The starting design is a 63-residue minibinder that lays its first and third helices against a bacterial MIP18 family-like domain-containing protein.

Target sequence: MDENKPIILNRDCDAILIPVGTPLNLSEGTAVLVTQALGGSYTVNVNGNLARIDAKNADALGFDVENSTVTDTKKEITGDGTVNEQSVWDQLKTCYDPEIPINIVELGLIYQCDITPLGADGNQIDITMTLTSPGCGMGDYLADDIRSKILALPNVAKVNVDVTFEPPWSYDMMSEAAKLETGMF

Starting binder sequence: SRRSARIYSELMFMLRNGFFRGDERILEDARREFYRNEDRMDEEYRDRFLFLFEIYYHLHERR

Backbone model:
């Protein structure tokens, strides 16, 4: 990770203000400081504001871009046509809260994960989740991150992510390991 | 308020930067700056910062 060196954007790229979730466009030539690189996305400081740059725009920072786009026509069914549930949870563990550097599974943000066979067309994944604060505007970003990662799994045809605050999140929902690491007994 | 949000944003930048660099002095600077400004912050922002500070501080100590 960069050692506190500013990076000059080599092209325009979209970003999202943290924590409000407001979209913004960062111009080529803008100096930014990378403060976190978790889950494939980047948090940068720009003019005293924190913003998130998605993995698909990592090249604007001069980093490698992973193949993040799911090929619409490449969703062929493999194996016995099922979805490995552990693979779904493994992908969820690569998604991070925009303010807390702990993955959303350890934070207890995933209330429900259902896999529904669609016959020959693959499987539908339905995820119900929450946010650590109702005032956080990053819900759509996080839901999209989840959708992208799970849709890339074999035999997944459709992913629905629903954000709810019933029940509201509390730190008691964190895993025991996360509680221990954060001092949230 | 816009003032509270601005102060909160600056404090969170300090906190995250200190955590990213692994520099406890910067974490402590963020805490001191919070107390210097807390009377200018809405309760919601004060509570959120203190909550996040505890998380970042403990994560730092366990590295």
């Amino acid at each position: 990770m960069d050692e506190n060196k500013p990076i000059i954007l080599n092209r325009d790229c979209d970003a999202i203000l943290i924590p409000v979730g407001t979209p913004l466009n960062l111009s080529e030539g803008t100096a930014v400081l990378v403060t976190q690189a978790l889950g494939g996305s980047y948090t940068v400081n720009v003019n005293g504001n924190l913003a998130r740059i998605d993995a698909k725009n990592a090249d604007a920072l001069g980093f490698d871009v992973e193949n993040s786009t799911v090929t619409d026509t490449k969703k062929e069914i493999t194996g016995d046509g099922t979805v490995n549930e552990q693979s779904v949870w493994d992908q969820l563990k690569t998604c991070y809260d925009p303010e807390i550097p702990i993955n959303i599974v350890e934070l207890g943000l995933i209330y429900q994960c259902d896999i529904t066979p669609l016959g020959a067309d693959g499987n539908q994944i339905d995820i119900t989740m929450t946010l650590t604060s109702p005032g956080c505007g990053m819900g759509d970003y996080l839901a999209d991150d989840i959708r992208s990662k799970i849709l890339a799994l074999p035999n997944v045809a459709k992913v629905n992510v629903d954000v709810t605050f019933e029940p509201p999140w509390s730190y008691d929902m964190m895993s025991e390991a996360a509680k221990l690491e954060t001092g949230m007994f | 308020s816009r003032r509270s949000a601005r102060i909160y944003s600056e404090l969170m930048f300090m906190l995250r930067n200190g955590f990213f660099r692994g520099d406890e002095r910067i974490l402590e600077d963020a805490r001191r700056e919070f107390y210097r400004n807390e009377d200018r912050m809405d309760e919601e922002y004060r509570d959120r910062f203190l909550f996040l500070f505890e998380i970042y501080y403990h994560l730092h100590e366990r590295r």

The binder's first helix rests on target strands around Leu33, Thr35 and Asn45, while its third covers the target stretch from Leu180 to Met184. Both reach the target loop containing Glu99, Ile100 and Pro101. All structures and outcomes described here are computed predictions that have not been checked by measurement.

Is Leu59Arg a good idea or a bad idea for predicted binding? Leu59, in the binder's third helix, rests against target Pro101, Glu181 and Thr182.

A bad idea: predicted binding drops, and leucine stays. The arginine forms a salt bridge with Glu181 and a hydrogen bond to the Pro101 backbone, but the binder shifts and its Phe13 loses target Leu33 and Thr35. The polar links apparently cannot make up for the lost packing.

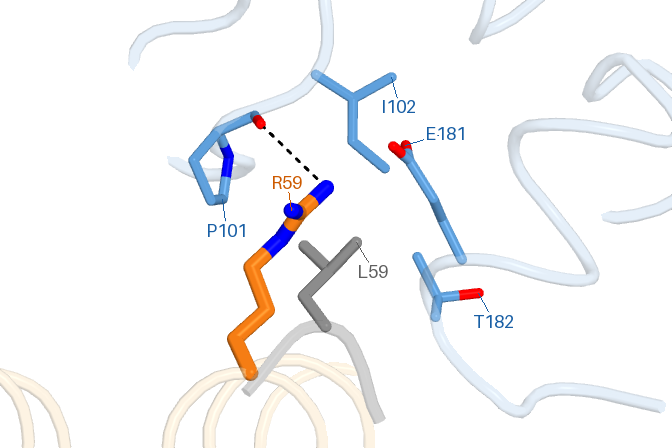
Leu59Arg beside target Pro101, Glu181 and Thr182, with the old side chain gray, the new one orange and target residues blue. Throughout, dashed lines are the polar contacts of just the one model drawn; the discussion ignores those that don't recur across predictions.

Would Asn17Leu be considered an affinity-maturing change in the model? Asn17, in the binder's first helix, only grazes target Asn4.

Yes, predicted affinity improves, and the replacement is carried forward. The leucine brushes target Leu33 and Thr35. Binder Arg21 gains a hydrogen bond to the target's Glu3 backbone, while binder Arg16 lets go of target Glu99. A nonpolar side chain may suit this strand surface, though such light contact hardly explains the gain.

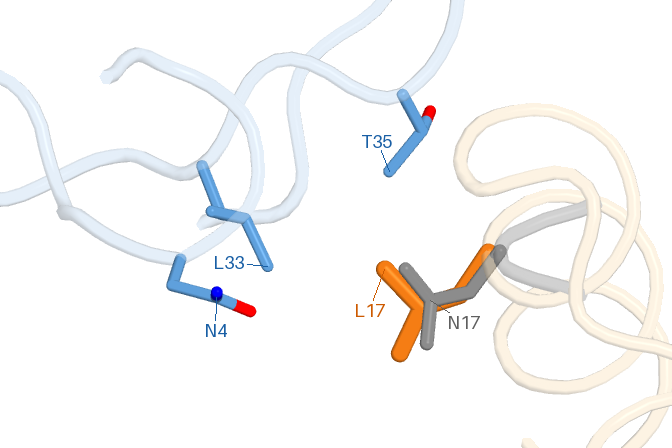
Asn17Leu with target Asn4, Leu33 and Thr35.

After Phe13Tyr, is the binder expected to attach better than before? Its Phe13, in the first helix, lies across target Leu33, Thr35, Asn45 and Leu50.

No, it is expected to attach about as before, so phenylalanine stays. The tyrosine keeps only Asn45 and Leu50, and binder Arg16 comes near the similarly charged target Arg52. The added hydroxyl seems to offer nothing useful.

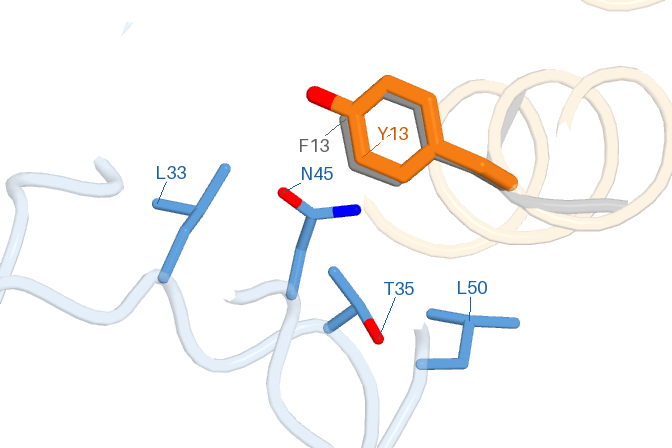
Phe13Tyr with target Leu33, Thr35, Asn45 and Leu50.

How about His58Asn: good or bad for modelled binding? In the best design so far, His58 of the third helix leans on target Thr182 and Gly183.

Good: modelled affinity rises, and this replacement joins Asn17Leu. The asparagine stays against Thr182 and hydrogen bonds to its backbone. Binder Phe20 gains contact with target Gln36, though binder Arg16 now sits near target Arg52. Histidine also bonds to that backbone in the starting design, so the smaller amide may simply make the link more comfortably.

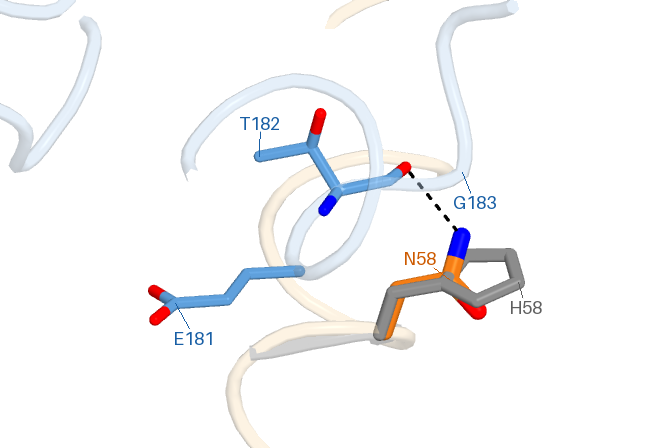
His58Asn with target Glu181, Thr182 and Gly183.

Does Ser9Thr mature the predicted affinity? Ser9, in the binder's first helix, makes only glancing contact with target Gly48, Asn49 and Leu50.

No, predicted affinity stays flat, and serine is retained. Threonine skims the same residues, while binder Leu17 settles against target Leu33. The extra methyl group probably finds little to bury itself against.

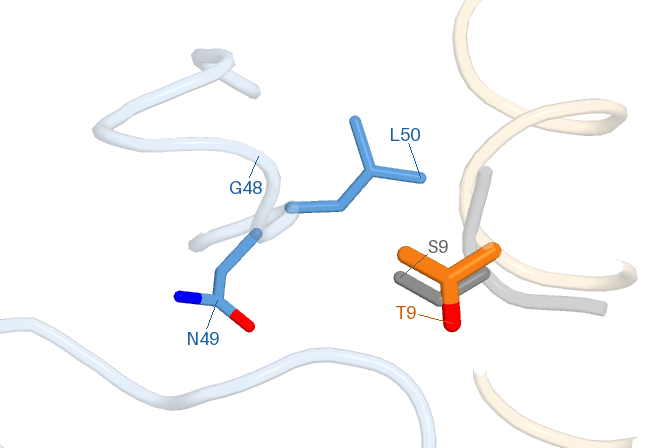
Ser9Thr with target Gly48, Asn49 and Leu50.

Could you say whether Leu59Val makes the modelled binder attach better? The leucine it replaces spans target Pro101, Glu181 and Thr182.

No, it attaches far less well in the model, and the variant is dropped. Valine reaches only Glu181, although binder Arg62 gains a hydrogen bond to that residue's backbone. Valine is likely too short to bridge the target's loop and helix, and it is also less suited to a helix than leucine.

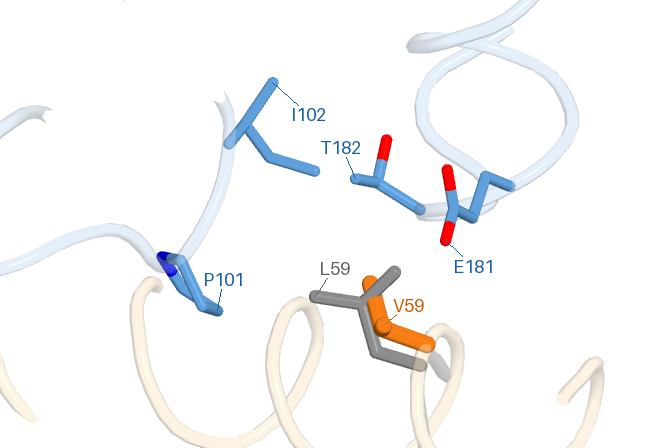
Leu59Val with target Pro101, Ile102, Glu181 and Thr182.

Is Arg21Phe a good or a bad move for computed binding? Arg21, in the binder's first helix, lies against target Asn4.

A bad move: computed binding weakens, so arginine remains. The ring still meets Asn4, but neighboring binder Phe20 loses target Val34 and Gln36. A flexible, charged side chain probably suits this polar, acidic end of the target better than a rigid hydrophobic one.

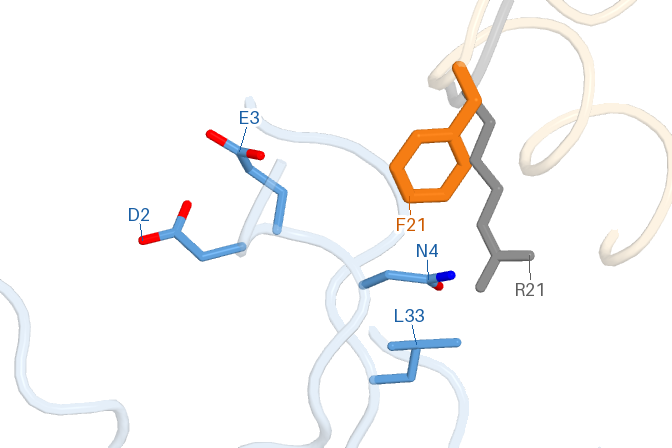
Arg21Phe with target Asp2, Glu3, Asn4 and Leu33.

Would Phe51Tyr be predicted to mature affinity? Phe51, in the binder's third helix, nestles among target Ile100, Trp169 and Met184.

No, it erodes predicted affinity severely and is not kept. The tyrosine holds only Trp169, and binder Arg16 loses target Leu50. A hydroxyl is costly to bury without a hydrogen bond partner, which may push the ring out of place in this hydrophobic patch.

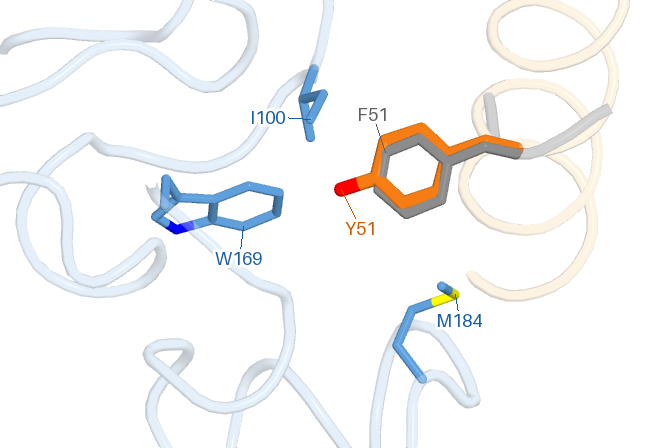
Phe51Tyr with target Ile100, Trp169 and Met184.

With Tyr8Trp, does the model have the binder attaching more firmly? Tyr8, in its first helix, hydrogen bonds to target Glu99.

No, modelled attachment is weaker, and tyrosine stays. The tryptophan makes only faint contact with Glu99, and the hydrogen bond is gone. Its ring nitrogen can donate such a bond, but presumably not from where the tyrosine hydroxyl sits.

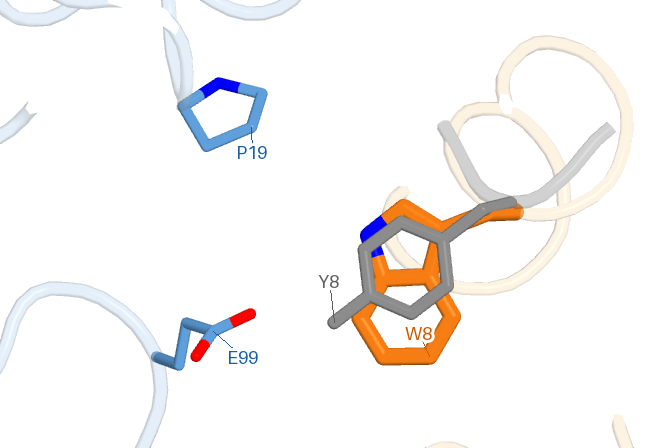
Tyr8Trp with target Pro19 and Glu99.

And Leu59Tyr, good idea or bad for predicted binding? Binder Leu59 still sits against target Pro101, Glu181 and Thr182.

Bad: predicted binding falls steeply, and leucine is kept. The tyrosine retains only Glu181, while binder Phe13 and Phe20 lose target Thr35 and Val34, respectively. With arginine and valine also faring worse, the site appears to need leucine's particular size and shape as well as its nonpolar character.

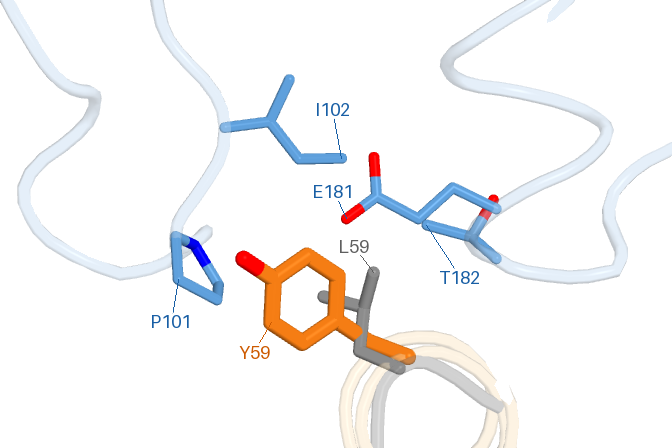
Leu59Tyr with target Pro101, Ile102, Glu181 and Thr182.

Does Arg16Gln count as affinity-maturing in the model? Arg16, in the binder's first helix, now hydrogen bonds to target Gln36 and the Pro98 backbone, touches Thr43 and Leu50, and lies close to the target's positively charged Arg52.

Yes, it matures modelled affinity, and the best design so far now carries it along with Asn17Leu and His58Asn. The glutamine keeps the Pro98 backbone bond and forms one to target Thr35. The likely benefit is that a neutral amide can still hydrogen bond without being repelled by target Arg52.

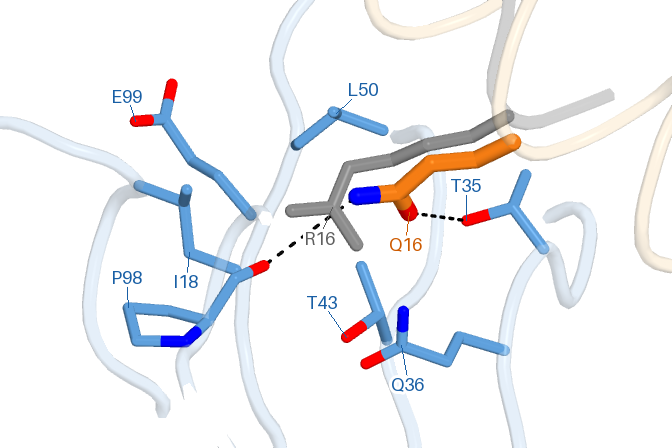
Arg16Gln with target Thr35, Gln36, Thr43, Leu50 and Pro98.

Is the binder predicted to hold the target better after Tyr8Leu? Binder Tyr8 still offers its hydroxyl to target Glu99.

No, the predicted hold loosens, and tyrosine remains. Leucine finds no lasting contact with the target. Binder Met12 picks up target Leu50, but binder Phe20 and Arg21 lose target Gln36 and Glu3, respectively. Both leucine and tryptophan give up the hydrogen bond to Glu99, which suggests that this bond is what makes tyrosine valuable here.

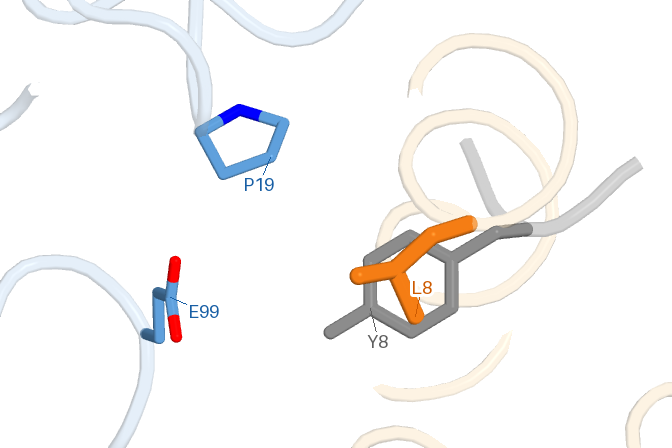
Tyr8Leu with target Pro19 and Glu99.

Is Glu54Arg a good or a bad idea for computed binding? Glu54, in the binder's third helix, rests on target Met184.

Neither, really: computed binding holds steady, and glutamate stays. The arginine keeps Met184 and adds a hydrogen bond to the target's Gly183 backbone, while binder Arg21 loses its packing against target Glu3. Since reversing the charge has so little effect, charge is probably unimportant at this position.

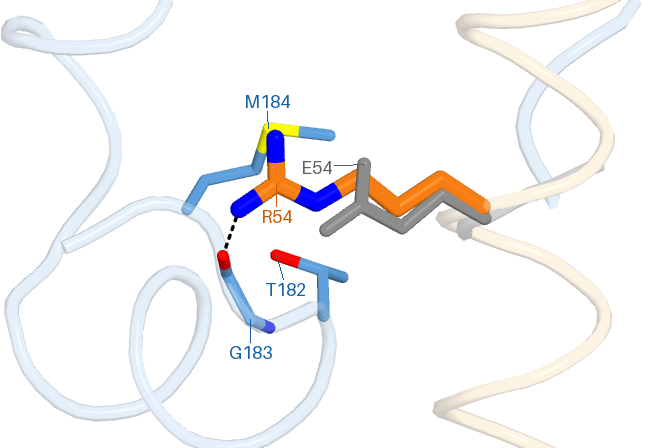
Glu54Arg with target Thr182, Gly183 and Met184.

Would Phe13Tyr mature predicted affinity now that His58Asn and Arg16Gln are in place? Binder Phe13 still covers target Leu33, Thr35, Asn45 and Leu50.

No, predicted affinity is again flat, and phenylalanine is retained. This time the tyrosine keeps all of those neighbors, though binder Arg21 no longer rests against target Glu3. This partly polar surface seems to tolerate a hydroxyl without rewarding it, unlike the hydrophobic patch around binder Phe51.

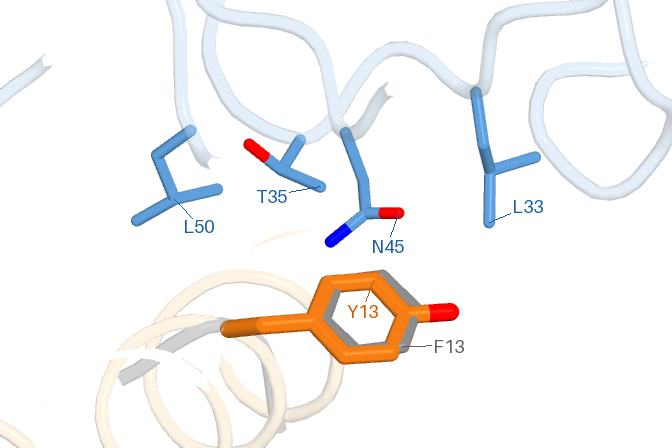
Phe13Tyr with target Leu33, Thr35, Asn45 and Leu50.

Could you say whether the modelled binder attaches better after Arg48Phe? Arg48, in its third helix, forms a salt bridge with target Glu99 and a hydrogen bond to target Thr132.

No, it attaches less well in the model, so arginine stays. The ring only skims Glu99 and Thr132, and binder Leu52 and Leu59 lose target Glu99 and Ile102, respectively. Phenylalanine's side chain has neither a charge nor a hydrogen bond donor, so the loss of those polar links is the likely cause.

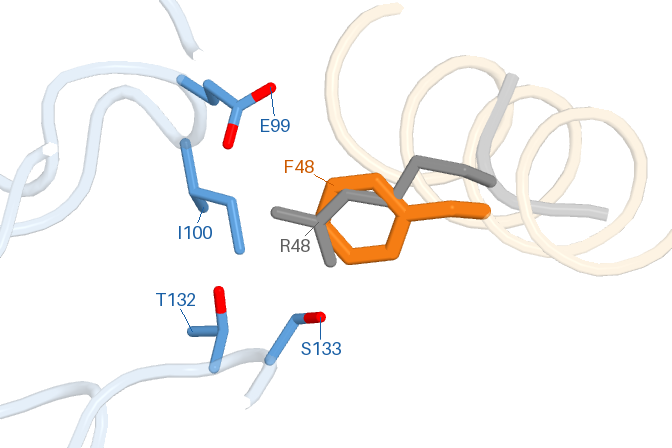
Arg48Phe with target Glu99, Ile100, Thr132 and Ser133.

What about Phe20Tyr: good or bad for predicted binding? Phe20, in the binder's first helix, lies along the target strand at Val34, Thr35 and Gln36.

Neither: predicted binding is about the same, and phenylalanine is kept. The tyrosine covers the same residues, while binder Arg21 loses both its hydrogen bond and its packing with target Glu3. The ring that the two side chains share probably does the work here.

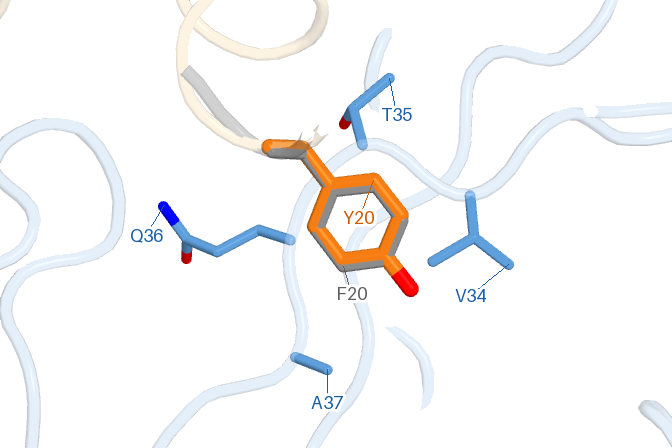
Phe20Tyr with target Val34, Thr35, Gln36 and Ala37.

Which design comes out best overall?

It is the one carrying Asn17Leu, His58Asn and Arg16Gln. It is predicted to bind far better than the starting design, and its interface is modelled with confidence.

Final binder sequence: SRRSARIYSELMFMLQLGFFRGDERILEDARREFYRNEDRMDEEYRDRFLFLFEIYYNLHERR

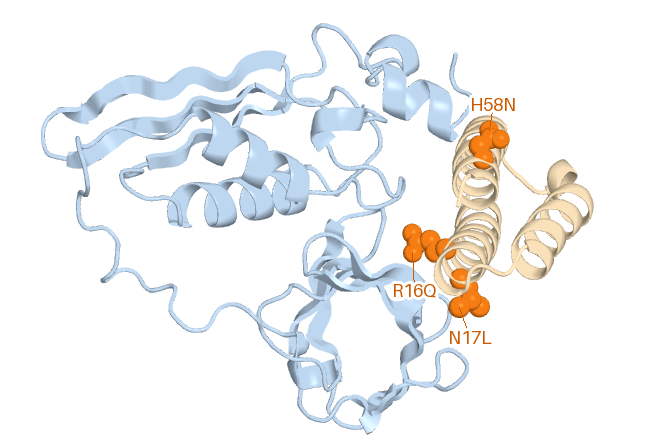
The whole final complex, with the target pale blue, the binder pale orange and the side chains from Arg16Gln, Asn17Leu and His58Asn as orange spheres.

What does this target want from a binder?

The predictions favor a closely fitted nonpolar face on the binder's third helix. Phe51 sits among target Ile100, Trp169 and Met184, and Leu59 bridges target Pro101 and Thr182, with binder Leu52 and Ile55 packing in between. They also favor polar partners for target Glu99: a hydrogen bond from binder Tyr8 and a salt bridge from binder Arg48.

Against the target's strands, the model accepts either phenylalanine or tyrosine at binder positions 13 and 20, and prefers leucine to asparagine at 17. It favors neutral amides at binder positions 16 and 58, where they hydrogen bond to the target's backbone. Binder positions 9 and 54 appear more forgiving, though each is tested with only one replacement.

The predictions argue most strongly against a hydroxyl on the ring at binder position 51 and against valine or tyrosine at 59. They also disfavor arginine at 59, a positive charge at 16 beside target Arg52, a hydrophobic ring in place of binder Arg21 or Arg48, and replacements at 8 that give up the hydrogen bond to target Glu99.